Biochemist: The target is a gammaproteobacterial cyanate lyase protein: MRYWEDFEVGEVERYGAYAVTEAEIIEFAEAYDPLPFHTDPEAAKDSPYGALTAPGLLTCAIFMRLLVDHLLLDAASLGSPGVDAVRWLKPVYAGDTLSLRQEALGKRVLESRPEMGLVKNRFEVLNQHDEVVCDIASNGLFARRDAARGSA

The starting minibinder is: SNKEERKRKLAERYIDFMKDMVKAMQKQVKKMKDPKERKFEKADVQQDIDELEELLEEHPEFAKEIEPLIKQLEEIRAQL

Predicted starting complex, target first:
């Protein structure tokens, strides 16, 4: 179990390997973003991207799956106040393998809620060529192991 | 030294993160008139200000980037 104290500022972690499939792209796009270059491999050949691409929101869903599977399930997570920024920097194609790189840039105890602390994270979704395809700025809330409740 | 260079680069990445976070907070405070929908409180904003003031003391070379962030957070705090 990872608590707020277990995050080290300046620590960079890389984890996961998510295989993106054509079927997954089409299924997600048909439900949520049915543009032809996300749903039709033939139409996508004529797009600026030259092939079928994942909708940006699918990349964000994969980010969450990687984060949950590799960190949050074994952390004292209390949620997040939100996502501050998302940038889609490169296309994601069928056959890509995505991983997540995470840097803790700052952390502090919440004065209003001293049983928890905040971790300021930069997340980068990387493809199999170590290129950043998506960049996410977000805060995480985690319980403290040694809360101000006097755990001495 | 390599240690000082790592600290300076970490400060730069923290400042870049804070630019994103403050911009998001500005948009949120304008849209959130109901206190129940607030994602942050006055005390939380003050902690961010204090962190940036400490960073400014440690890295005065970043004053042009840090000082506007502090000012923006002070404006956000005033709206809470």
């Amino acid at each position: 179990m990872r608590y707020w104290e277990d995050f080290e500022v300046g620590e960079v972690e890389r984890y996961g390997a998510y295989a993106v499939t054509e079927a997954e792209i089409i299924e997600f796009a048909e439900a949520y973003d049915p543009l032809p270059f996300h749903t039709d491999p033939e139409a996508a050949k004529d797009s600026p991207y030259g092939a079928l691409t994942a909708p940006g929101l699918l990349t964000c869903a994969i980010f969450m799956r990687l984060l949950v599977d590799h960190l949050l399930l074994d952390a004292a997570s209390l949620g997040s106040p939100g996502v501050d920024a998302v940038r889609w920097l490169k296309p994601v194609y069928a056959g890509d393998t995505l991983s997540l790189r995470q840097e803790a840039l700052g952390k502090r105890v919440l004065e209003s809620r001293p049983e928890m602390g905040l971790v300021k994270n930069r997340f980068e979704v990387l493809n199999q060529h170590d290129e950043v395809v998506c960049d996410i700025a977000s805060n995480g809330l985690f319980a403290r192991r040694d809360a101000a409740r006097g755990s001495a | 030294s390599n240690k000082e260079e790592r600290k300076r680069k970490l400060a730069e990445r923290y400042i870049d993160f804070m630019k994103d976070m403050v911009k998001a907070m500005q948009k949120q405070v304008k849209k959130m008139k109901d206190p129940k929908e607030r994602k942050f409180e006055k005390a939380d904003v003050q902690q961010d200000i204090d962190e940036l003031e400490e960073l400014l003391e440690e890295h005065p070379e970043f004053a042009k980037e840090i000082e506007p962030l502090i000012k923006q957070l002070e404006e956000i705090r005033a709206q809470l």

Structural biologist: All structures and outcomes here are computed predictions, not measurements.

Biochemist: Binder E67 and E74, in helix 3, make no lasting target contact. Should E67->K + E74->K go into affinity maturation?

Structural biologist: Optional; predicted binding seems unaffected. Neither lysine engages the target, which probably explains the indifference to charge. The starting design remains the reference.

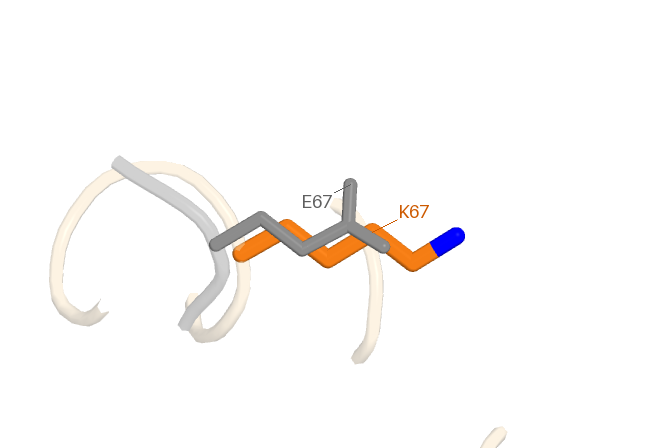
E67->K, with no target residue nearby; close-ups show old side chains gray, new ones orange and target residues blue. These views use one predicted model apiece and draw its polar contacts as dashes; the text goes by what most predictions agree on, which may be fewer bonds.

Biochemist: In helix 1, F17 rests against target L105, K120, N121, A137 and S138; in helix 2, E51 salt-bridges target K120. What happens with F17->Y + E51->R?

Structural biologist: Predicted binding falls sharply, with no reliable docking. The added hydroxyl may not fit, and arginine could repel target K120.

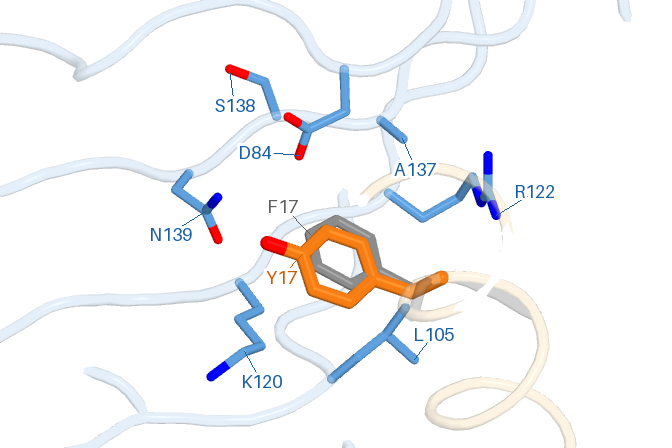
F17->Y amid target L105, K120 and A137.

Biochemist: Helix 1's L10 touches target G10, while D20 contacts target A85 and A137 and salt-bridges R87 and R122. Up, down or flat after L10->W + D20->N?

Structural biologist: Far down, by prediction, and the pose is uncertain. Asparagine lacks the charge that suits two arginines, and tryptophan may be too bulky.

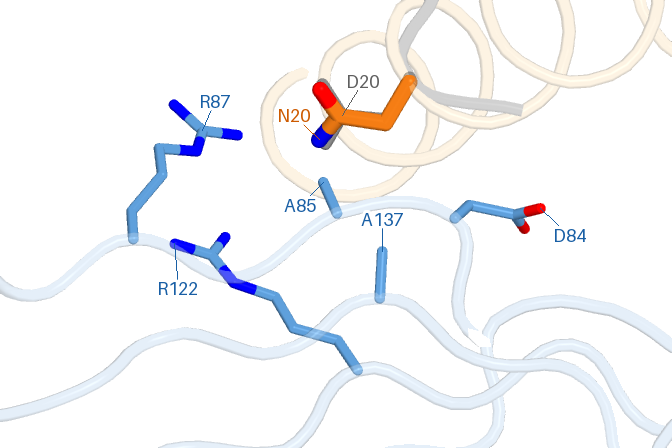
D20->N near target R87 and R122.

Biochemist: D16, also in helix 1, only grazes target R122. After L10->E + D16->R, does the binder hold more or less avidly?

Structural biologist: Much less, it is predicted, with no convincing complex. Glutamate puts charge on a nonpolar contact, and the new arginine might repel target R122.

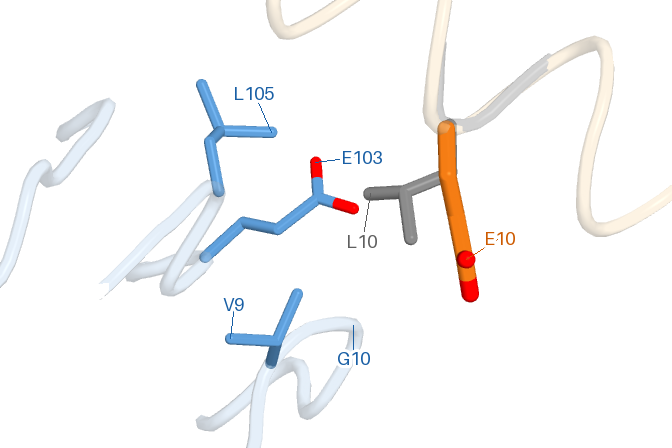
L10->E near target V9 and G10.

Biochemist: Verdict on L10->F + F17->H, at the contacts with target G10 and the patch around L105?

Structural biologist: Strongly detrimental in the model, which cannot place the binder confidently. Smaller, more polar histidine may cover that patch poorly, though L10->F could contribute.

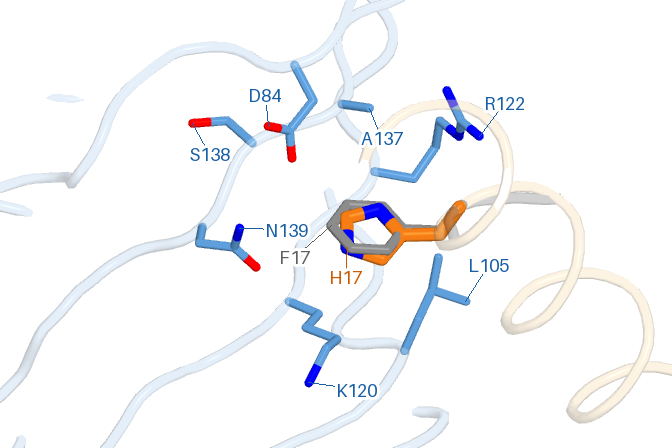
F17->H beside target L105, K120 and A137.

Biochemist: Helix 1's M18 and M21 both lean on target K120, and M21 also on D84. What's the effect of M18->E + M21->N?

Structural biologist: Very negative, as predicted; no dependable pose emerges. These shorter polar side chains probably cannot cover the target lysine's hydrocarbon stem as methionines can.

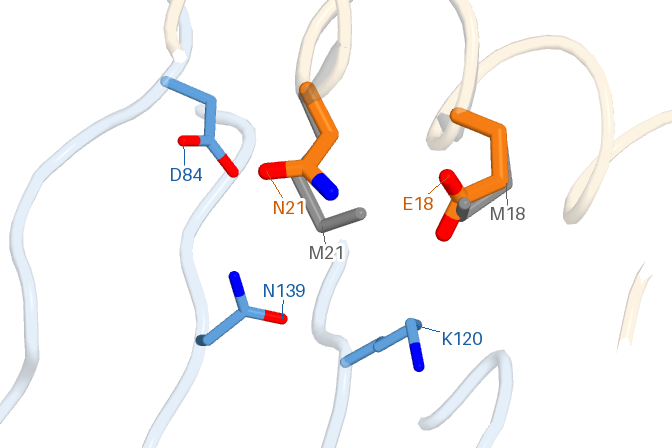
M18->E + M21->N near target D84 and K120.

Biochemist: Helix 2's D44 hydrogen-bonds to target S112. Should D44->N + F17->Y, at the L105 patch again, go forward?

Structural biologist: No; it seems to undermine predicted binding badly, leaving the docking unresolved. Asparagine can still hydrogen-bond, and both tyrosine mutants fare poorly, so I suspect the hydroxyl, though it is never tested alone.

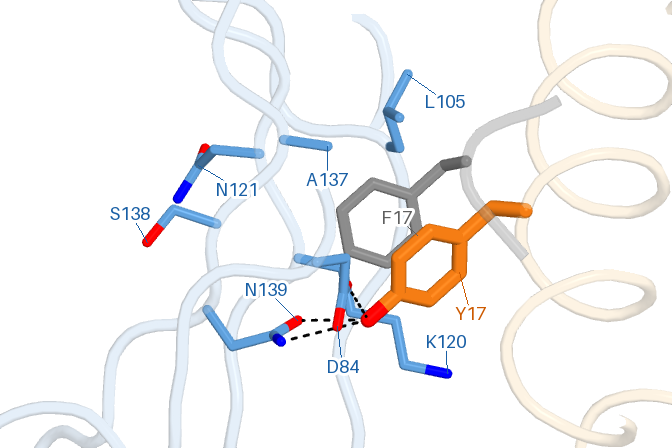
F17->Y among target L105, K120 and S138.

Biochemist: Helix 2's D48 salt-bridges target R108 and K120, beside M18's contact with K120. What happens with M18->Y + D48->H?

Structural biologist: Binding likely drops steeply, and the model finds no trustworthy arrangement. Histidine gives up a negative charge between two positive groups, and tyrosine may crowd the site.

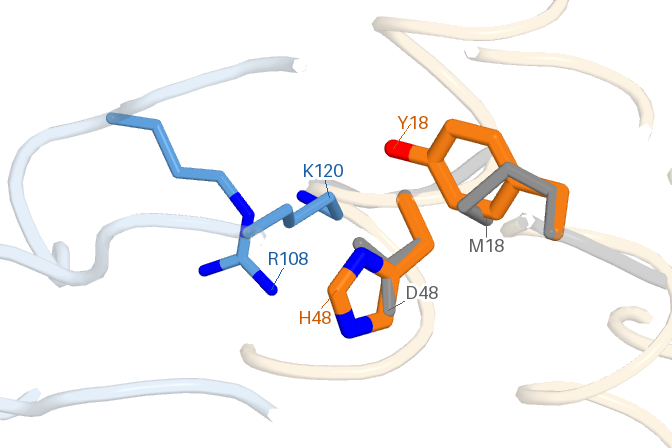
M18->Y + D48->H near target R108 and K120.

Biochemist: Helix 1's A24 sits against target D84, and D16 brushes R122. Up, down or flat after D16->E + A24->V?

Structural biologist: Well down in the prediction, without a settled pose. D16->E keeps its charge, so my guess is that alanine suits this close approach better than branched valine.

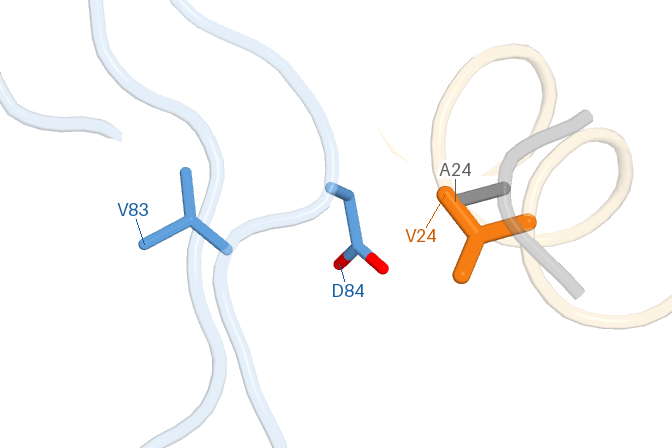
A24->V beside target V83 and D84.

Biochemist: Neither Q28 in helix 1 nor A43 in helix 2 steadily touches the target. More or less avid after Q28->R + A43->V?

Structural biologist: More avid, the prediction suggests, so this becomes the reference. V43 reaches target loop residues E111 and S112, and binder F40 now meets S112, although Q47 loses its hydrogen bond to target R108. Extra loop packing is a plausible cause; R28 makes no steady contact, but its share is unknown.

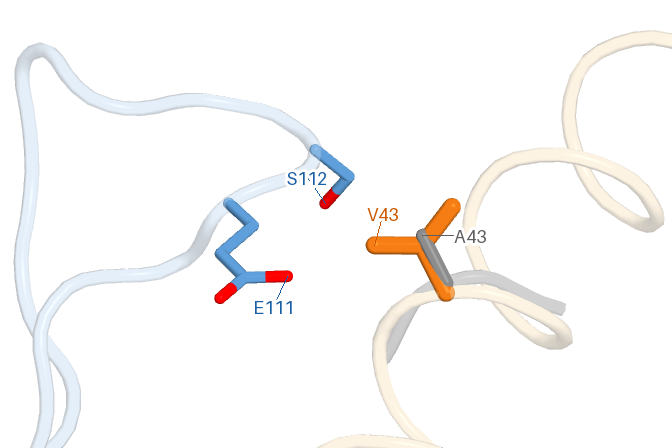
A43->V next to target E111 and S112.

Biochemist: Helix 1's Y14 now rests on target L105, and helix 2's F40 on S112 and R113. Verdict on Y14->F + F40->L?

Structural biologist: Detrimental to predicted binding. F14 keeps target L105 and adds G106, while L40 keeps only S112. The missing hydroxyl or the lost R113 contact might matter, but the contacts don't settle it.

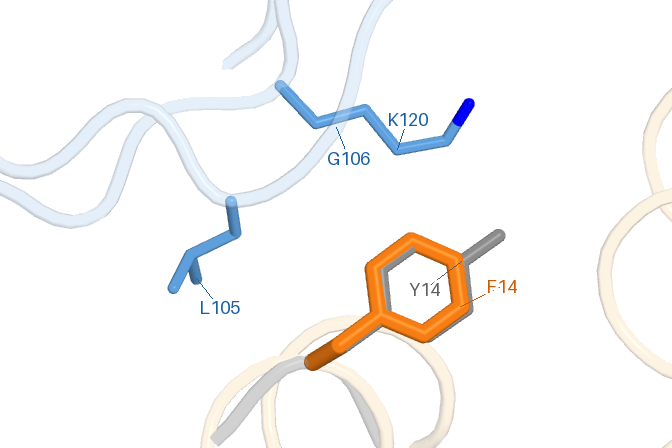
Y14->F near target L105, G106 and K120.

Biochemist: Helix 2's Q47 lies against target R108 and E111 and hydrogen-bonds to the backbone of V109 and E111. What's the effect of Q47->A + A24->I, the latter facing target D84?

Structural biologist: Severely negative, we expect, with no credible docking. Alanine's methyl cannot make those hydrogen bonds, and isoleucine may fit poorly at 24.

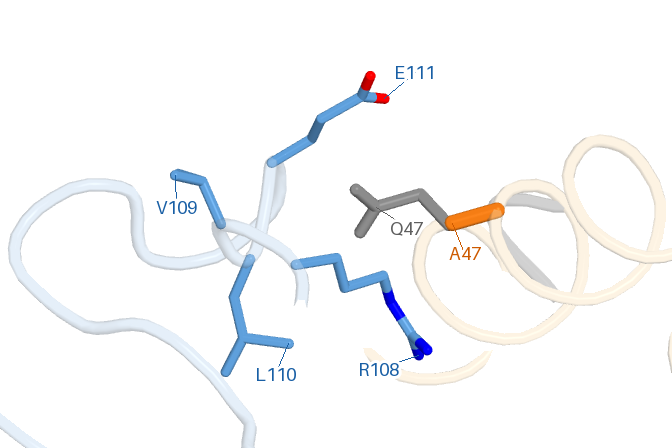
Q47->A beside target R108, V109 and E111.

Biochemist: Helix 1's R6 has no stable target contact, while M21 touches target D84 and K120. Should R6->A + M21->R go forward?

Structural biologist: Yes; it seems to boost predicted binding and becomes the reference. R21 keeps both contacts and hydrogen-bonds to target N139, and binder Y14 gains a hydrogen bond to target K120. Meanwhile, binder V43 loses target E111, and D44 its bond to S112. Arginine's long stem and polar tip may outweigh the nearby positive charges of target R108 and K120. A6 stays off the interface, but could still contribute.

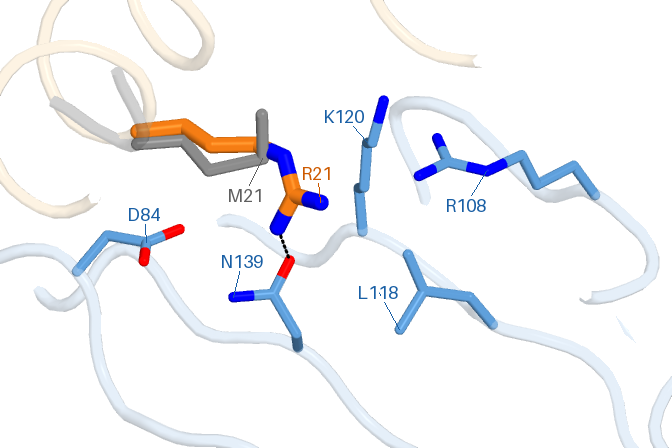
M21->R among target D84, R108, K120 and N139.

Biochemist: What happens with R21->H + A24->H, where both residues touch target D84 and R21 also reaches K120 and N139?

Structural biologist: Predicted binding goes far down. Both histidines contact target D84, H21 with a hydrogen bond, but position 21 loses K120 and N139. Binder Y14 also loses its bond to target K120, and D20 its contact with A137. Histidine probably lacks the reach at 21 and may be too large at 24.

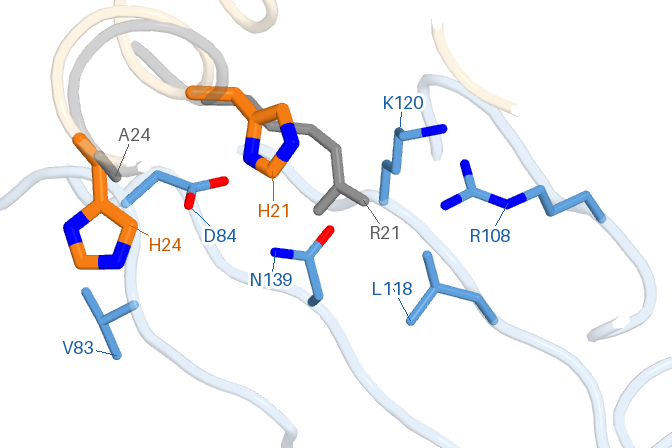
R21->H + A24->H around target D84, K120 and N139.

Biochemist: F40 lies on target S112 and R113, and its neighbor E41 has no persistent target contact. Up, down or flat after F40->T + E41->F?

Structural biologist: Up, in the model, making this the reference. T40 only skims target S112, and F41 makes no steady contact. The contacts don't explain the gain, but the ring at 40 appears dispensable here.

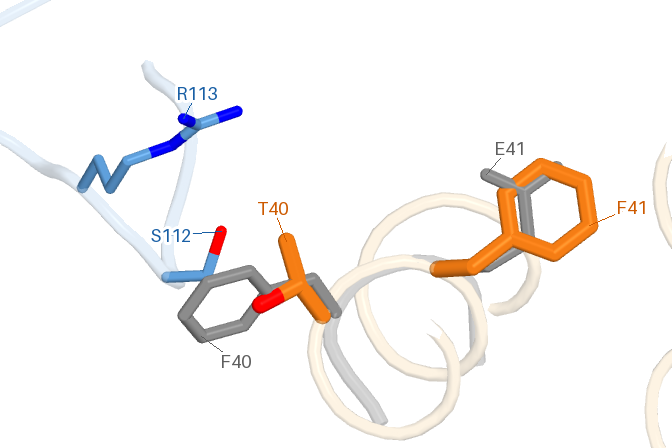
F40->T + E41->F near target S112 and R113.

Biochemist: F17 still covers the target's L105 patch, and A24 meets D84. More or less avid after F17->P + A24->S?

Structural biologist: Far less, by prediction, and the binder's placement is unreliable. Proline removes the aromatic ring and probably distorts helix 1, obscuring any effect of serine.

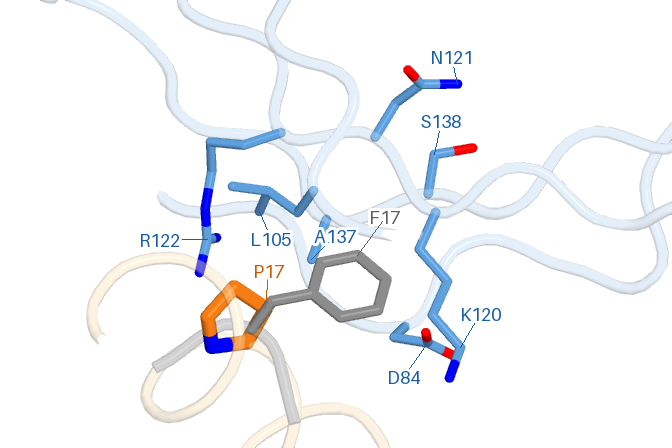
F17->P near target L105, K120 and A137.

Biochemist: Verdict on L10->M + R21->F, replacing the contact with target G10 and the arginine bonded to target N139?

Structural biologist: Markedly detrimental to computed binding. M10 still touches target G10, and F21 contacts D84, K120 and N139, but without the hydrogen bond. Binder D44 regains its bond to target S112, while F17 loses S138 and D20 loses A137. The rigid ring may nudge helix 1 out of place.

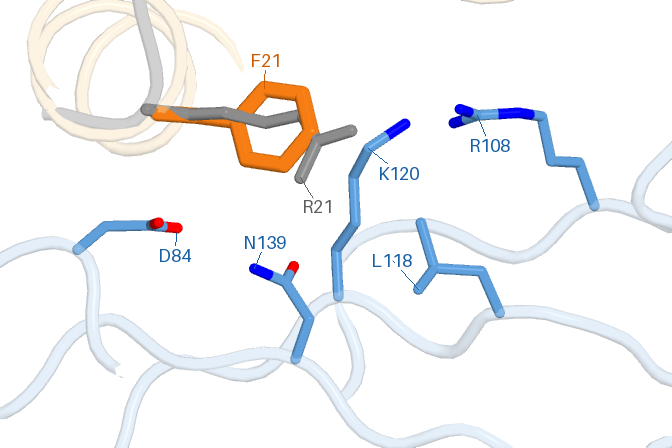
R21->F among target D84, K120 and N139.

Biochemist: Which design comes out best?

Structural biologist: The one carrying R6->A + M21->R + Q28->R + F40->T + E41->F + A43->V. It has a confidently modelled interface and far better predicted binding than the start.

Its sequence is: SNKEEAKRKLAERYIDFMKDRVKAMQKRVKKMKDPKERKTFKVDVQQDIDELEELLEEHPEFAKEIEPLIKQLEEIRAQL

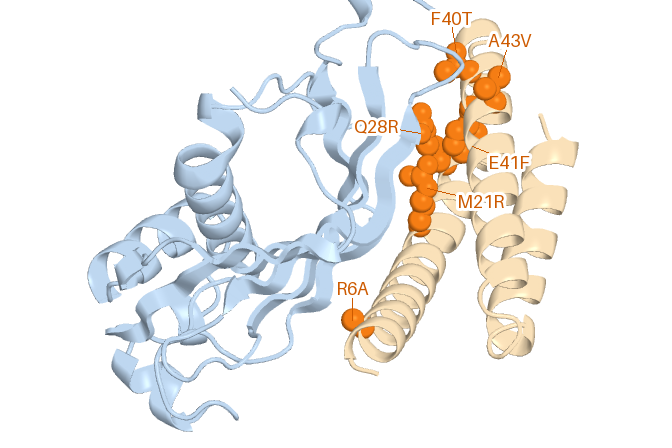
The final complex, with the target pale blue, the binder pale orange and substituted side chains as orange spheres.

Biochemist: What does this target want from a binder?

Structural biologist: The predictions favor helix 1 lying across the target's strands: phenylalanine at 17 on the patch around L105, leucine at 10 against G10, methionine at 18 and tyrosine at 14 on K120, and little alanine at 24 against D84. Position 21 seems to suit a long, flexible side chain, particularly arginine reaching target N139.

They also favor complementary charges: binder R13 with target E103, binder D20 with target R87 and R122, and binder D48 and E51 with target R108 and K120. Binder Q47 supplies hydrogen bonds to the target's loop backbone.

They argue against replacing F17, removing those acidic charges, truncating Q47, enlarging A24 or putting rings at 21. Since substitutions always come in pairs, each individual preference remains an inference.